Designing a nanobody against an ArsR family transcriptional regulator

Our target is an ArsR family transcriptional regulator from a Candidatus Acetothermia bacterium, with this sequence: MKDWSEAFSALGNPERLRLFLLLVHQDEAGGLCVCELVEALGIPQYRVSKHLGALRRAGLITNVRTGRWAYYSVACSQPAKDLSTFLREALPASKVAAELEQLRESLSLRVNGHCVSEKRRGRGEDA

Our starting nanobody, numbered sequentially and not by an antibody scheme, is this: QVQLVESGGGLVQAGGSLRLSCTASGRTDDIFLTAWFRQAPGKEREFLATVLLDDDGTYYMDSVKGRFTISRDKGKNTVYLQMDSLKPEDTAVYYCTAFQGGRRRKLYWGQGTQVTVSS

Co-folded model of the target and the binder:
């Protein structure tokens, strides 16, 4: 049994669990970018990036880089699939309904299939 | 098929303790994990804790870590949730689940046991 202990330890943080549930319940086959997750969760980018790092180290998510964009999705390993099936069945989409609605809106703004928010990152008012 | 029966719920004063039990019967040899959830009135279901049945690894959501302890009795096909330092906000129906492995993954639910914590 590979890495279930790290997976469940990573999911003990409620904010990180909500991020993972977004990835479990969303239906964008190519995955989500950081800016879309920031918009959906309403938390600072550095926290989203920290959560994504922890989830990736735990083997729960993977990313695919296309040019300057990185897209995150649930990992394809059998343990990650089994855990995502368990959580999908046990924690329904209604638990993250507002976040999923915001996510659909953010996805509708993609240009040529790419995340606009990442493309506009340098324009944002920053720290 | 798998049947789950919870027991041990009831009324307890704030600061008190309860131990919930979840006993599995039927085709239990393929159960991969057992987990506890709760649902308070008007709220969404909340994941609390899990035990992996192949290595007895236990894992907790941060909200209950340190107060709740999951354990099992392999001989009785029973998983326990020891709940200490109970607060009124722990009032909920508590559910156990079992996630079965094999070719087709299946999630089974108990019918729930009520826990009421009075102030």
């Amino acid at each position: 049994m590979k890495d279930w202990s790290e997976a469940f330890s990573a999911l003990g943080n409620p904010e990180r669990l909500r991020l993972f549930l977004l990835l479990v319940h969303q239906d964008e086959a190519g995955g989500l970018c950081v800016c879309e997750l920031v918009e959906a969760l309403g938390i600072p980018q550095y926290r989203v990036s920290k959560h994504l790092g922890a989830l990736r180290r735990a083997g729960l998510i993977t990313n695919v880089r296309t040019g300057r964009w990185a897209y995150y999705s649930v990992a394809c390993s059998q343990p990650a699939k089994d855990l995502s099936t368990f959580l999908r069945e046990a924690l329904p989409a209604s638990k993250v309904a507002a976040e999923l609605e915001q996510l659909r809106e953010s996805l509708s703004l993609r240009v040529n299939g790419h995340c606009v928010s990442e493309k506009r990152r340098g324009r944002g008012e920053d720290a | 098929q798998v049947q789950l029966v919870e027991s041990g719920g009831g009324l307890v004063q704030a600061g008190g303790s309860l131990r919930l039990s979840c006993t599995a019967s039927g085709r239990t040899d393929d159960i991969f994990l057992t987990a506890w959830f709760r649902q308070a009135p008007g709220k969404e279901r909340e994941f609390l804790a899990t035990v992996l049945l192949d290595d007895d690894g236990t894992y907790y959501m941060d909200s209950v870590k340190g107060r709740f302890t999951i354990s099992r009795d392999k001989g009785k096909n029973t998983v326990y949730l020891q709940m200490d330092s109970l607060k009124p906000e722990d009032t909920a129906v508590y559910y156990c689940t079992a996630f079965q492995g094999g070719r087709r993954r299946k999630l089974y639910w108990g019918q729930g046991t009520q826990v009421t914590v009075s102030s």

Every structure and binding outcome we discuss comes from computation, and none has been measured.

If we introduce p.Leu33Val, in the binder's CDR1, what we see is much looser predicted binding. Leu33 rests against the target's Phe8 and Phe86. Valine still touches both and reaches the target's Trp4 as well, so the list of neighbours does not explain the drop. One possibility is that a shorter side chain, branched close to the backbone, fills the space among these rings less completely. We keep the starting design.

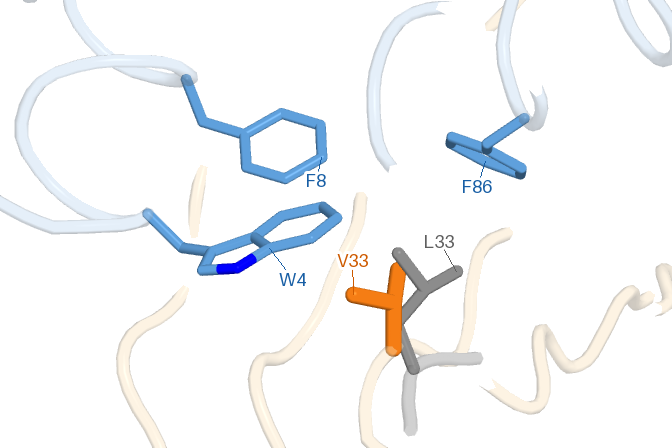
The p.Leu33Val substitution, with the old side chain in gray, the new one in orange and the target's Trp4, Phe8 and Phe86 in blue. The close-ups each come from a single predicted structure, whose polar contacts are dashed; only those that persist from model to model count as bonds in the text.

The CDR3 substitution p.Phe99Leu, compared with the starting design, is predicted to reduce affinity sharply. Phe99 lies against Asp82, Thr85 and Phe86, along one helix of the target. With leucine, the binder can no longer be placed reliably, so we have no new contacts to inspect. Since leucine is also hydrophobic, we can infer that the size or flat face of the ring matters. Phe99 stays.

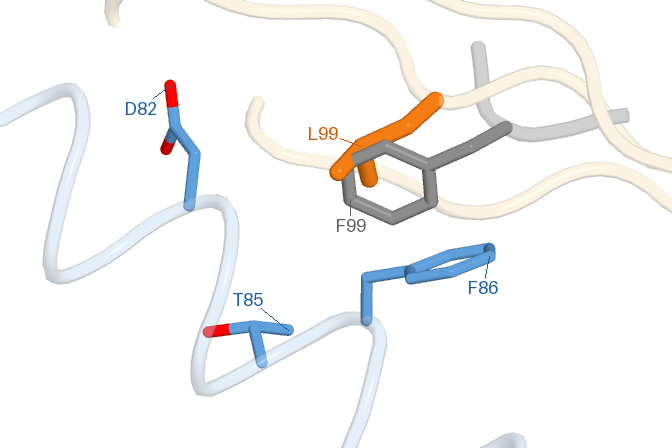
The p.Phe99Leu substitution, with the target's Asp82, Thr85 and Phe86.

Against the target, the p.Gly101Thr variant is predicted to perform better than the starting design. This CDR3 glycine has no consistent contact with the target, whereas threonine leans on the target's Asp82. Other contacts shift too: the binder's Arg105 moves its packing from Asp82 to Thr85, its Asp62 moves from Pro14 to Gly12, and its Glu44 picks up the target's Lys95. A side chain here may fill a gap, and replacing glycine may also steady the loop. We carry Thr101 forward.

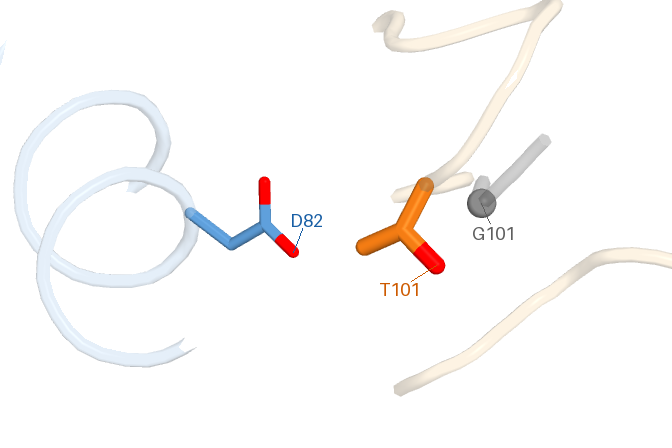
The p.Gly101Thr substitution beside the target's Asp82.

The p.Tyr59Thr form performs, in the prediction, on a par with the best design so far. Tyr59, in CDR2, sits against the target's Ser5 and Phe8. Threonine holds on to Phe8 and trades Ser5 for Ser9, while the binder's Leu33 gains contact with the target's Trp4. A small, uncharged side chain apparently serves about as well as the ring on this partly polar helix face. With no clear gain, we keep tyrosine.

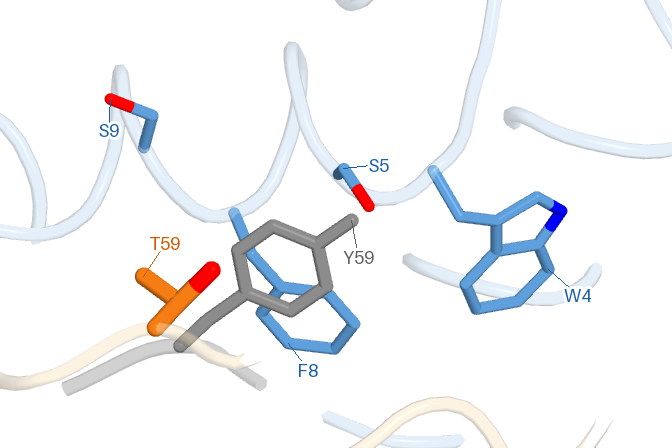
The p.Tyr59Thr substitution, with the target's Trp4, Ser5, Phe8 and Ser9.

If we introduce p.Thr101Val, what we see is steady predicted binding. Valine has nearly the shape of threonine, with a methyl in place of the hydroxyl. It only grazes the target's Asp82, and the binder's Arg105 comes away from the target's Thr85. This suggests that the earlier gain does not depend on the hydroxyl, and may come from having a small branched residue in place of glycine. Thr101 remains.

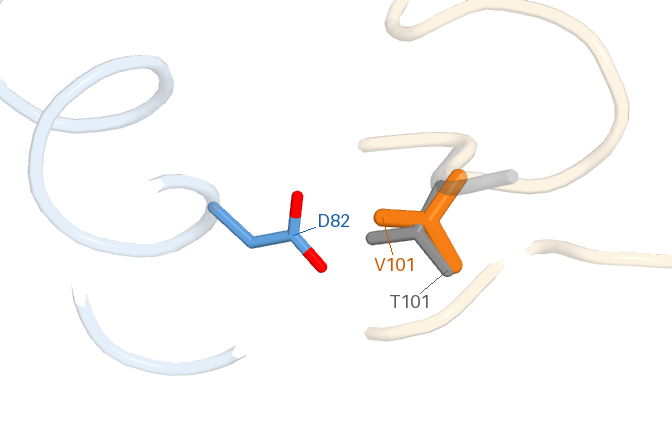
The p.Thr101Val substitution beside the target's Asp82.

Back in CDR1, p.Leu33Phe is predicted to enhance affinity compared with the best design so far. In that design, Leu33 touches only the target's Phe86. Phenylalanine reaches Trp4, Phe8 and Phe86 together, bridging two target helices. Elsewhere, the binder's Tyr59 gains a hydrogen bond to Ser5, its Thr101 meets Trp4 and its Arg105 settles back against Asp82, while its Asp62 stops packing against Gly12. The likely reason for the gain is that a broad ring fills this aromatic cluster better than leucine does. We adopt Phe33 alongside Thr101.

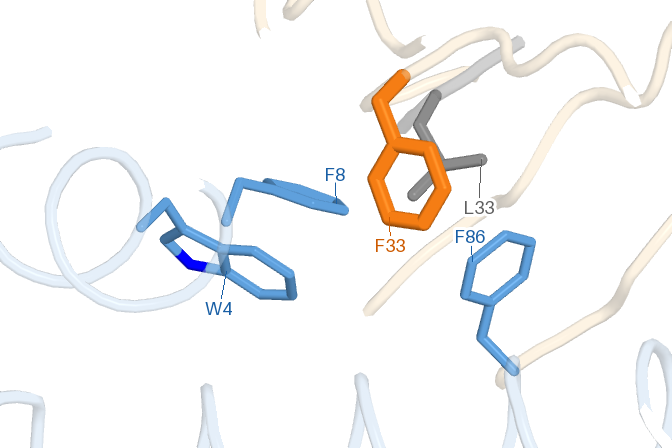
The p.Leu33Phe substitution, with the target's Trp4, Phe8 and Phe86.

Against the target, the p.Gly102Ser variant is computed to perform on par with the best design so far. Gly102, in CDR3, only brushes the target's Gln78 and Asp82, and serine finds no lasting partner. There seems to be little to lose here, and little for the added hydroxyl to do. We keep glycine.

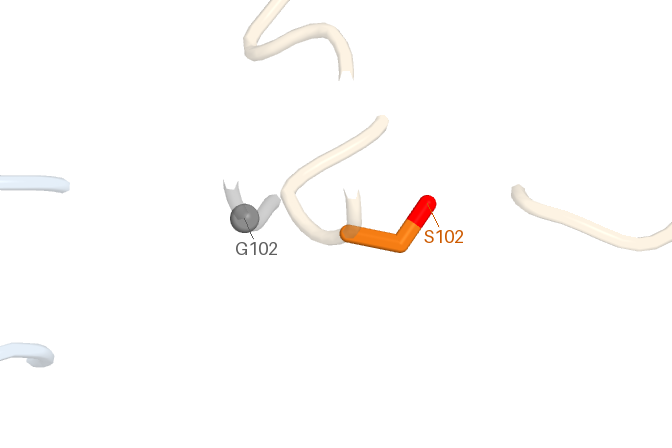
The p.Gly102Ser substitution, with no target residue near enough to be drawn.

The p.Phe33Tyr form is predicted to perform far worse than the best design so far. Tyrosine touches the same target residues as phenylalanine, namely Trp4, Phe8 and Phe86, and the only contact lost is a backbone hydrogen bond between the binder's Arg45 and the target's Lys95. Those contacts hardly account for so large a change. A plausible inference is that the hydroxyl at the tip of the ring is crowded, or is buried without a hydrogen-bond partner. Phe33 stays.

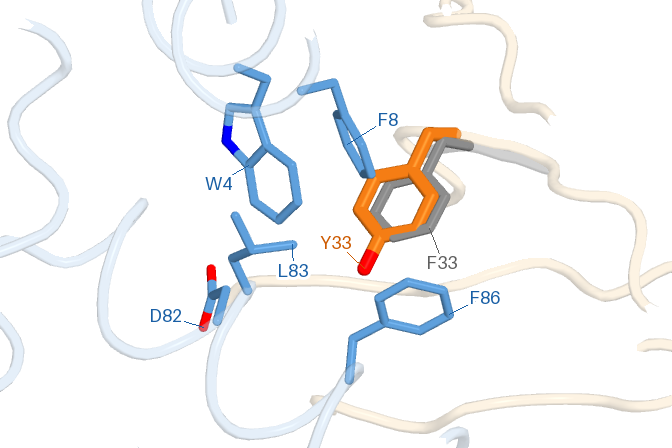
The p.Phe33Tyr substitution, with the target's Trp4, Phe8, Asp82, Leu83 and Phe86.

If we introduce p.Thr58Ala, in CDR2, we see modelled binding hold about level. Neither threonine nor alanine makes a persistent contact with the target. Next door, the binder's Tyr59 loses its hydrogen bond to the target's Ser5, which suggests that this bond contributes little. We leave Thr58 in place.

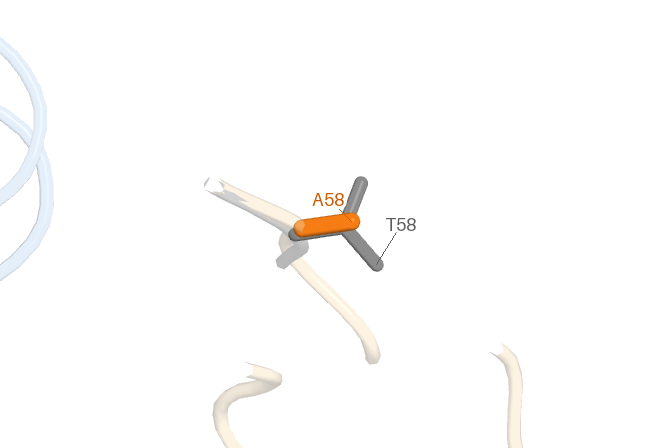
The p.Thr58Ala substitution, with no target residue close enough to appear.

The CDR1 substitution p.Phe32Leu, compared with the best design so far, is predicted to preserve affinity. Both side chains rest on the target's Trp4, so an aliphatic group seems able to do this ring's job. The binder's Thr101 also loses its packing against the target's Trp4 and Asp82 at no evident net cost, a reason to be cautious about crediting those particular contacts. We retain Phe32.

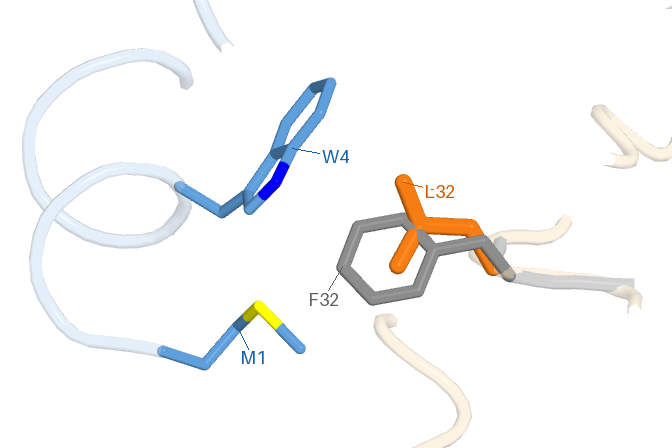
The p.Phe32Leu substitution, with the target's Met1 and Trp4.

Against the target, the p.Asp55Tyr variant is expected to perform about as well as the best design so far. Asp55, in CDR2, makes glancing contact with the target's Met1, and tyrosine lies more fully against it. But Met1 is at the very end of the chain, outside the helix, and covering such a potentially mobile residue may be worth little. Asp55 stays.

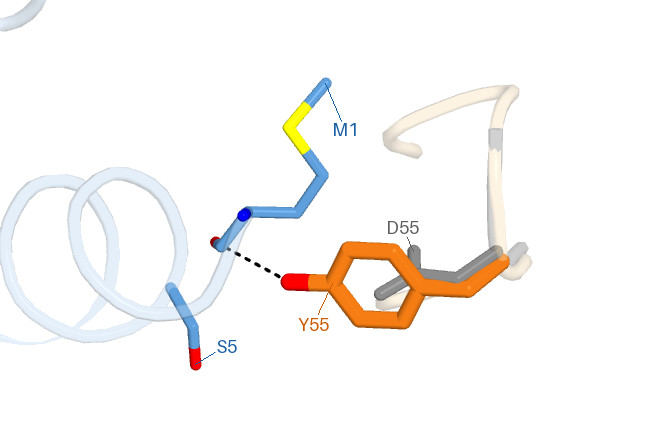
The p.Asp55Tyr substitution, with the target's Met1 and Ser5.

The p.Phe33Trp form performs, by prediction, better than the best design so far. Tryptophan keeps phenylalanine's contacts with the target's Trp4, Phe8 and Phe86 and extends to Asp82 and Leu83. The binder's Thr101 exchanges its packing against Trp4 and Asp82 for a hydrogen bond to Asp82, and its Tyr59 gains contact with Ser9. The larger indole probably fills the space between the target's helices more completely, and does so without tyrosine's projecting hydroxyl. We carry Trp33 forward.

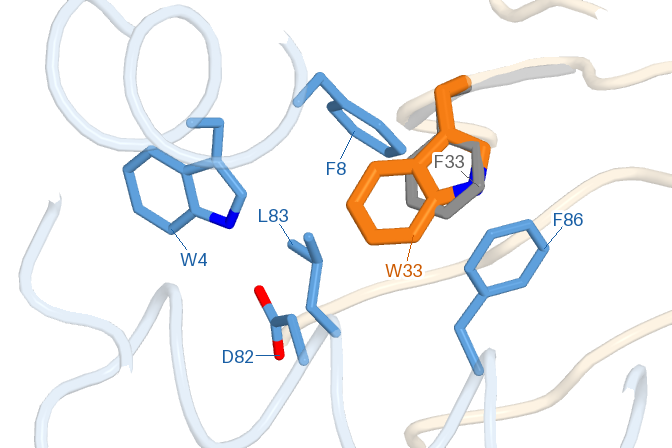
The p.Phe33Trp substitution, with the target's Trp4, Phe8, Asp82, Leu83 and Phe86.

If we introduce p.Phe99Arg, what we see is far looser predicted binding. Phe99 covers the target's Asp82, Thr85 and Phe86, and you might imagine arginine pairing with that aspartate. Yet no dependable arrangement of the complex emerges. Taken with the leucine result, this suggests that the site wants a flat hydrophobic ring, and that a nearby opposite charge is not enough to make up for losing it. We keep Phe99.

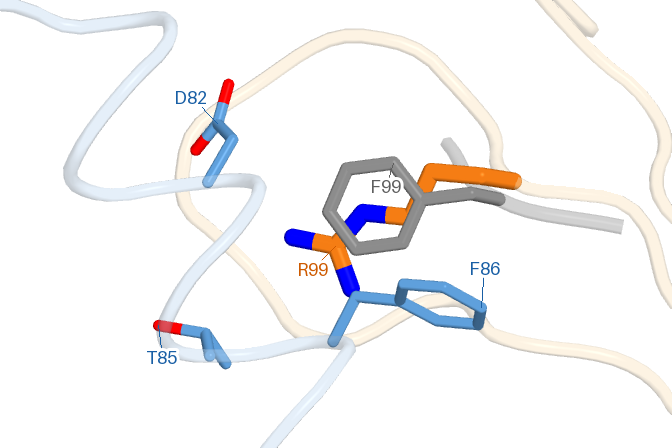
The p.Phe99Arg substitution, with the target's Asp82, Thr85 and Phe86.

The substitution p.Trp33Arg, compared with the best design so far, is predicted to reduce affinity greatly. Tryptophan nestles among the target's Trp4, Phe8, Asp82, Leu83 and Phe86, while the arginine variant has no trustworthy modelled position on the target. Arginine is large too, but it would presumably have to shed water from its charged group to enter these mostly nonpolar surroundings. Trp33 remains.

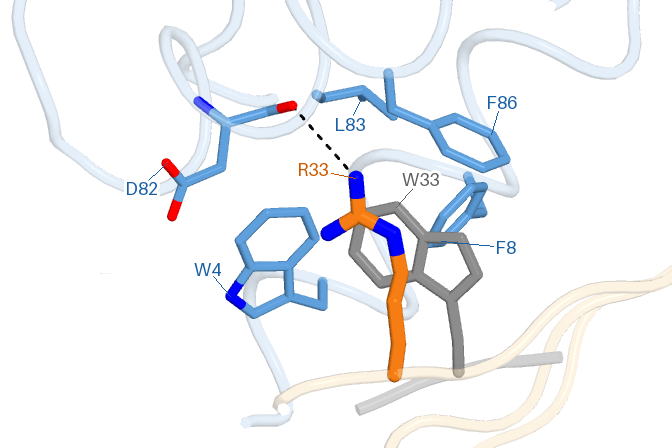
The p.Trp33Arg substitution, with the target's Trp4, Phe8, Asp82, Leu83 and Phe86.

Against the target, the p.Tyr59Asp variant is predicted to perform much worse than the best design so far. Tyr59 lies along the target's Ser5, Phe8 and Ser9 and hydrogen-bonds to Ser5. With aspartate, the complex is too uncertain for us to read contacts from it. Because threonine is tolerated here in an earlier design, losing the ring is probably not the whole story. A negative charge beside the target's Phe8 is the likelier problem. We keep Tyr59.

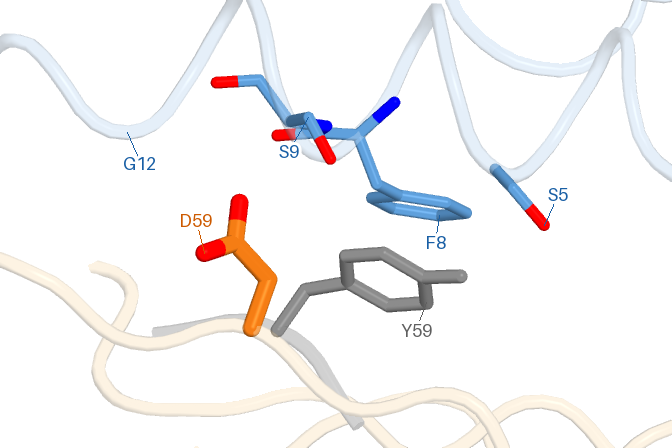
The p.Tyr59Asp variant laid onto the earlier design's pose, with the target's Ser5, Phe8, Ser9 and Gly12.

The p.Asp55Ile form is computed to perform on a par with the best design so far. In that design Asp55 rests against the target's Met1, whereas isoleucine merely skims the target's Ser5. The binder's Phe47 gains contact with Leu17, and its Leu52 with Ser5, without any clear benefit. Since aspartate, tyrosine and isoleucine all fare similarly, this position appears to be peripheral. We stay with Asp55.

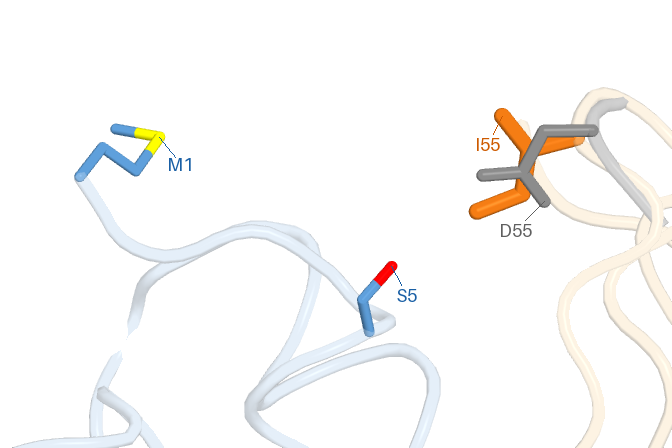
The p.Asp55Ile substitution, with the target's Met1 and Ser5.

The best design overall, then, differs from the start by p.Leu33Trp and p.Gly101Thr. It is predicted to bind far better than the starting nanobody, and its interface is modelled with confidence. Here is its sequence: QVQLVESGGGLVQAGGSLRLSCTASGRTDDIFWTAWFRQAPGKEREFLATVLLDDDGTYYMDSVKGRFTISRDKGKNTVYLQMDSLKPEDTAVYYCTAFQTGRRRKLYWGQGTQVTVSS

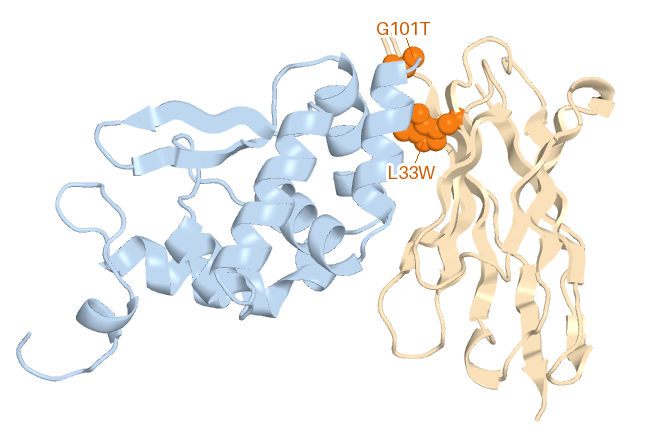
The whole final complex, with the target in pale blue, the binder in pale orange and the changed side chains, Trp33 and Thr101, as orange spheres.

So what does this target want from a binder? Above all, the predictions favor hydrophobic cover for its Trp4, Phe8 and Phe86. At binder position 33 they favor a large aromatic side chain, with tryptophan ahead of phenylalanine and phenylalanine ahead of leucine. At position 99 they favor keeping phenylalanine. At position 101 they prefer a small branched residue to glycine, and at position 59 an uncharged one, either tyrosine or threonine.

Around that core, the modelled interface also uses the binder's framework. Its Phe37 and Phe47 help cover the target's Phe86, its Met61 and Asp62 meet the stretch around Gly12, and its Glu44, Arg45 and Trp109 make hydrogen bonds between the target's Glu89 and Lys95. None of these is varied here, so their individual worth is untested. The substitutions at binder positions 32, 55, 58 and 102 make little predicted difference.

What the predictions tell us to avoid is shrinking the side chain at binder position 33 or 99, putting tyrosine's hydroxyl at 33, and bringing charge against the target's aromatic patch, whether as arginine at 33 or 99 or as aspartate at 59.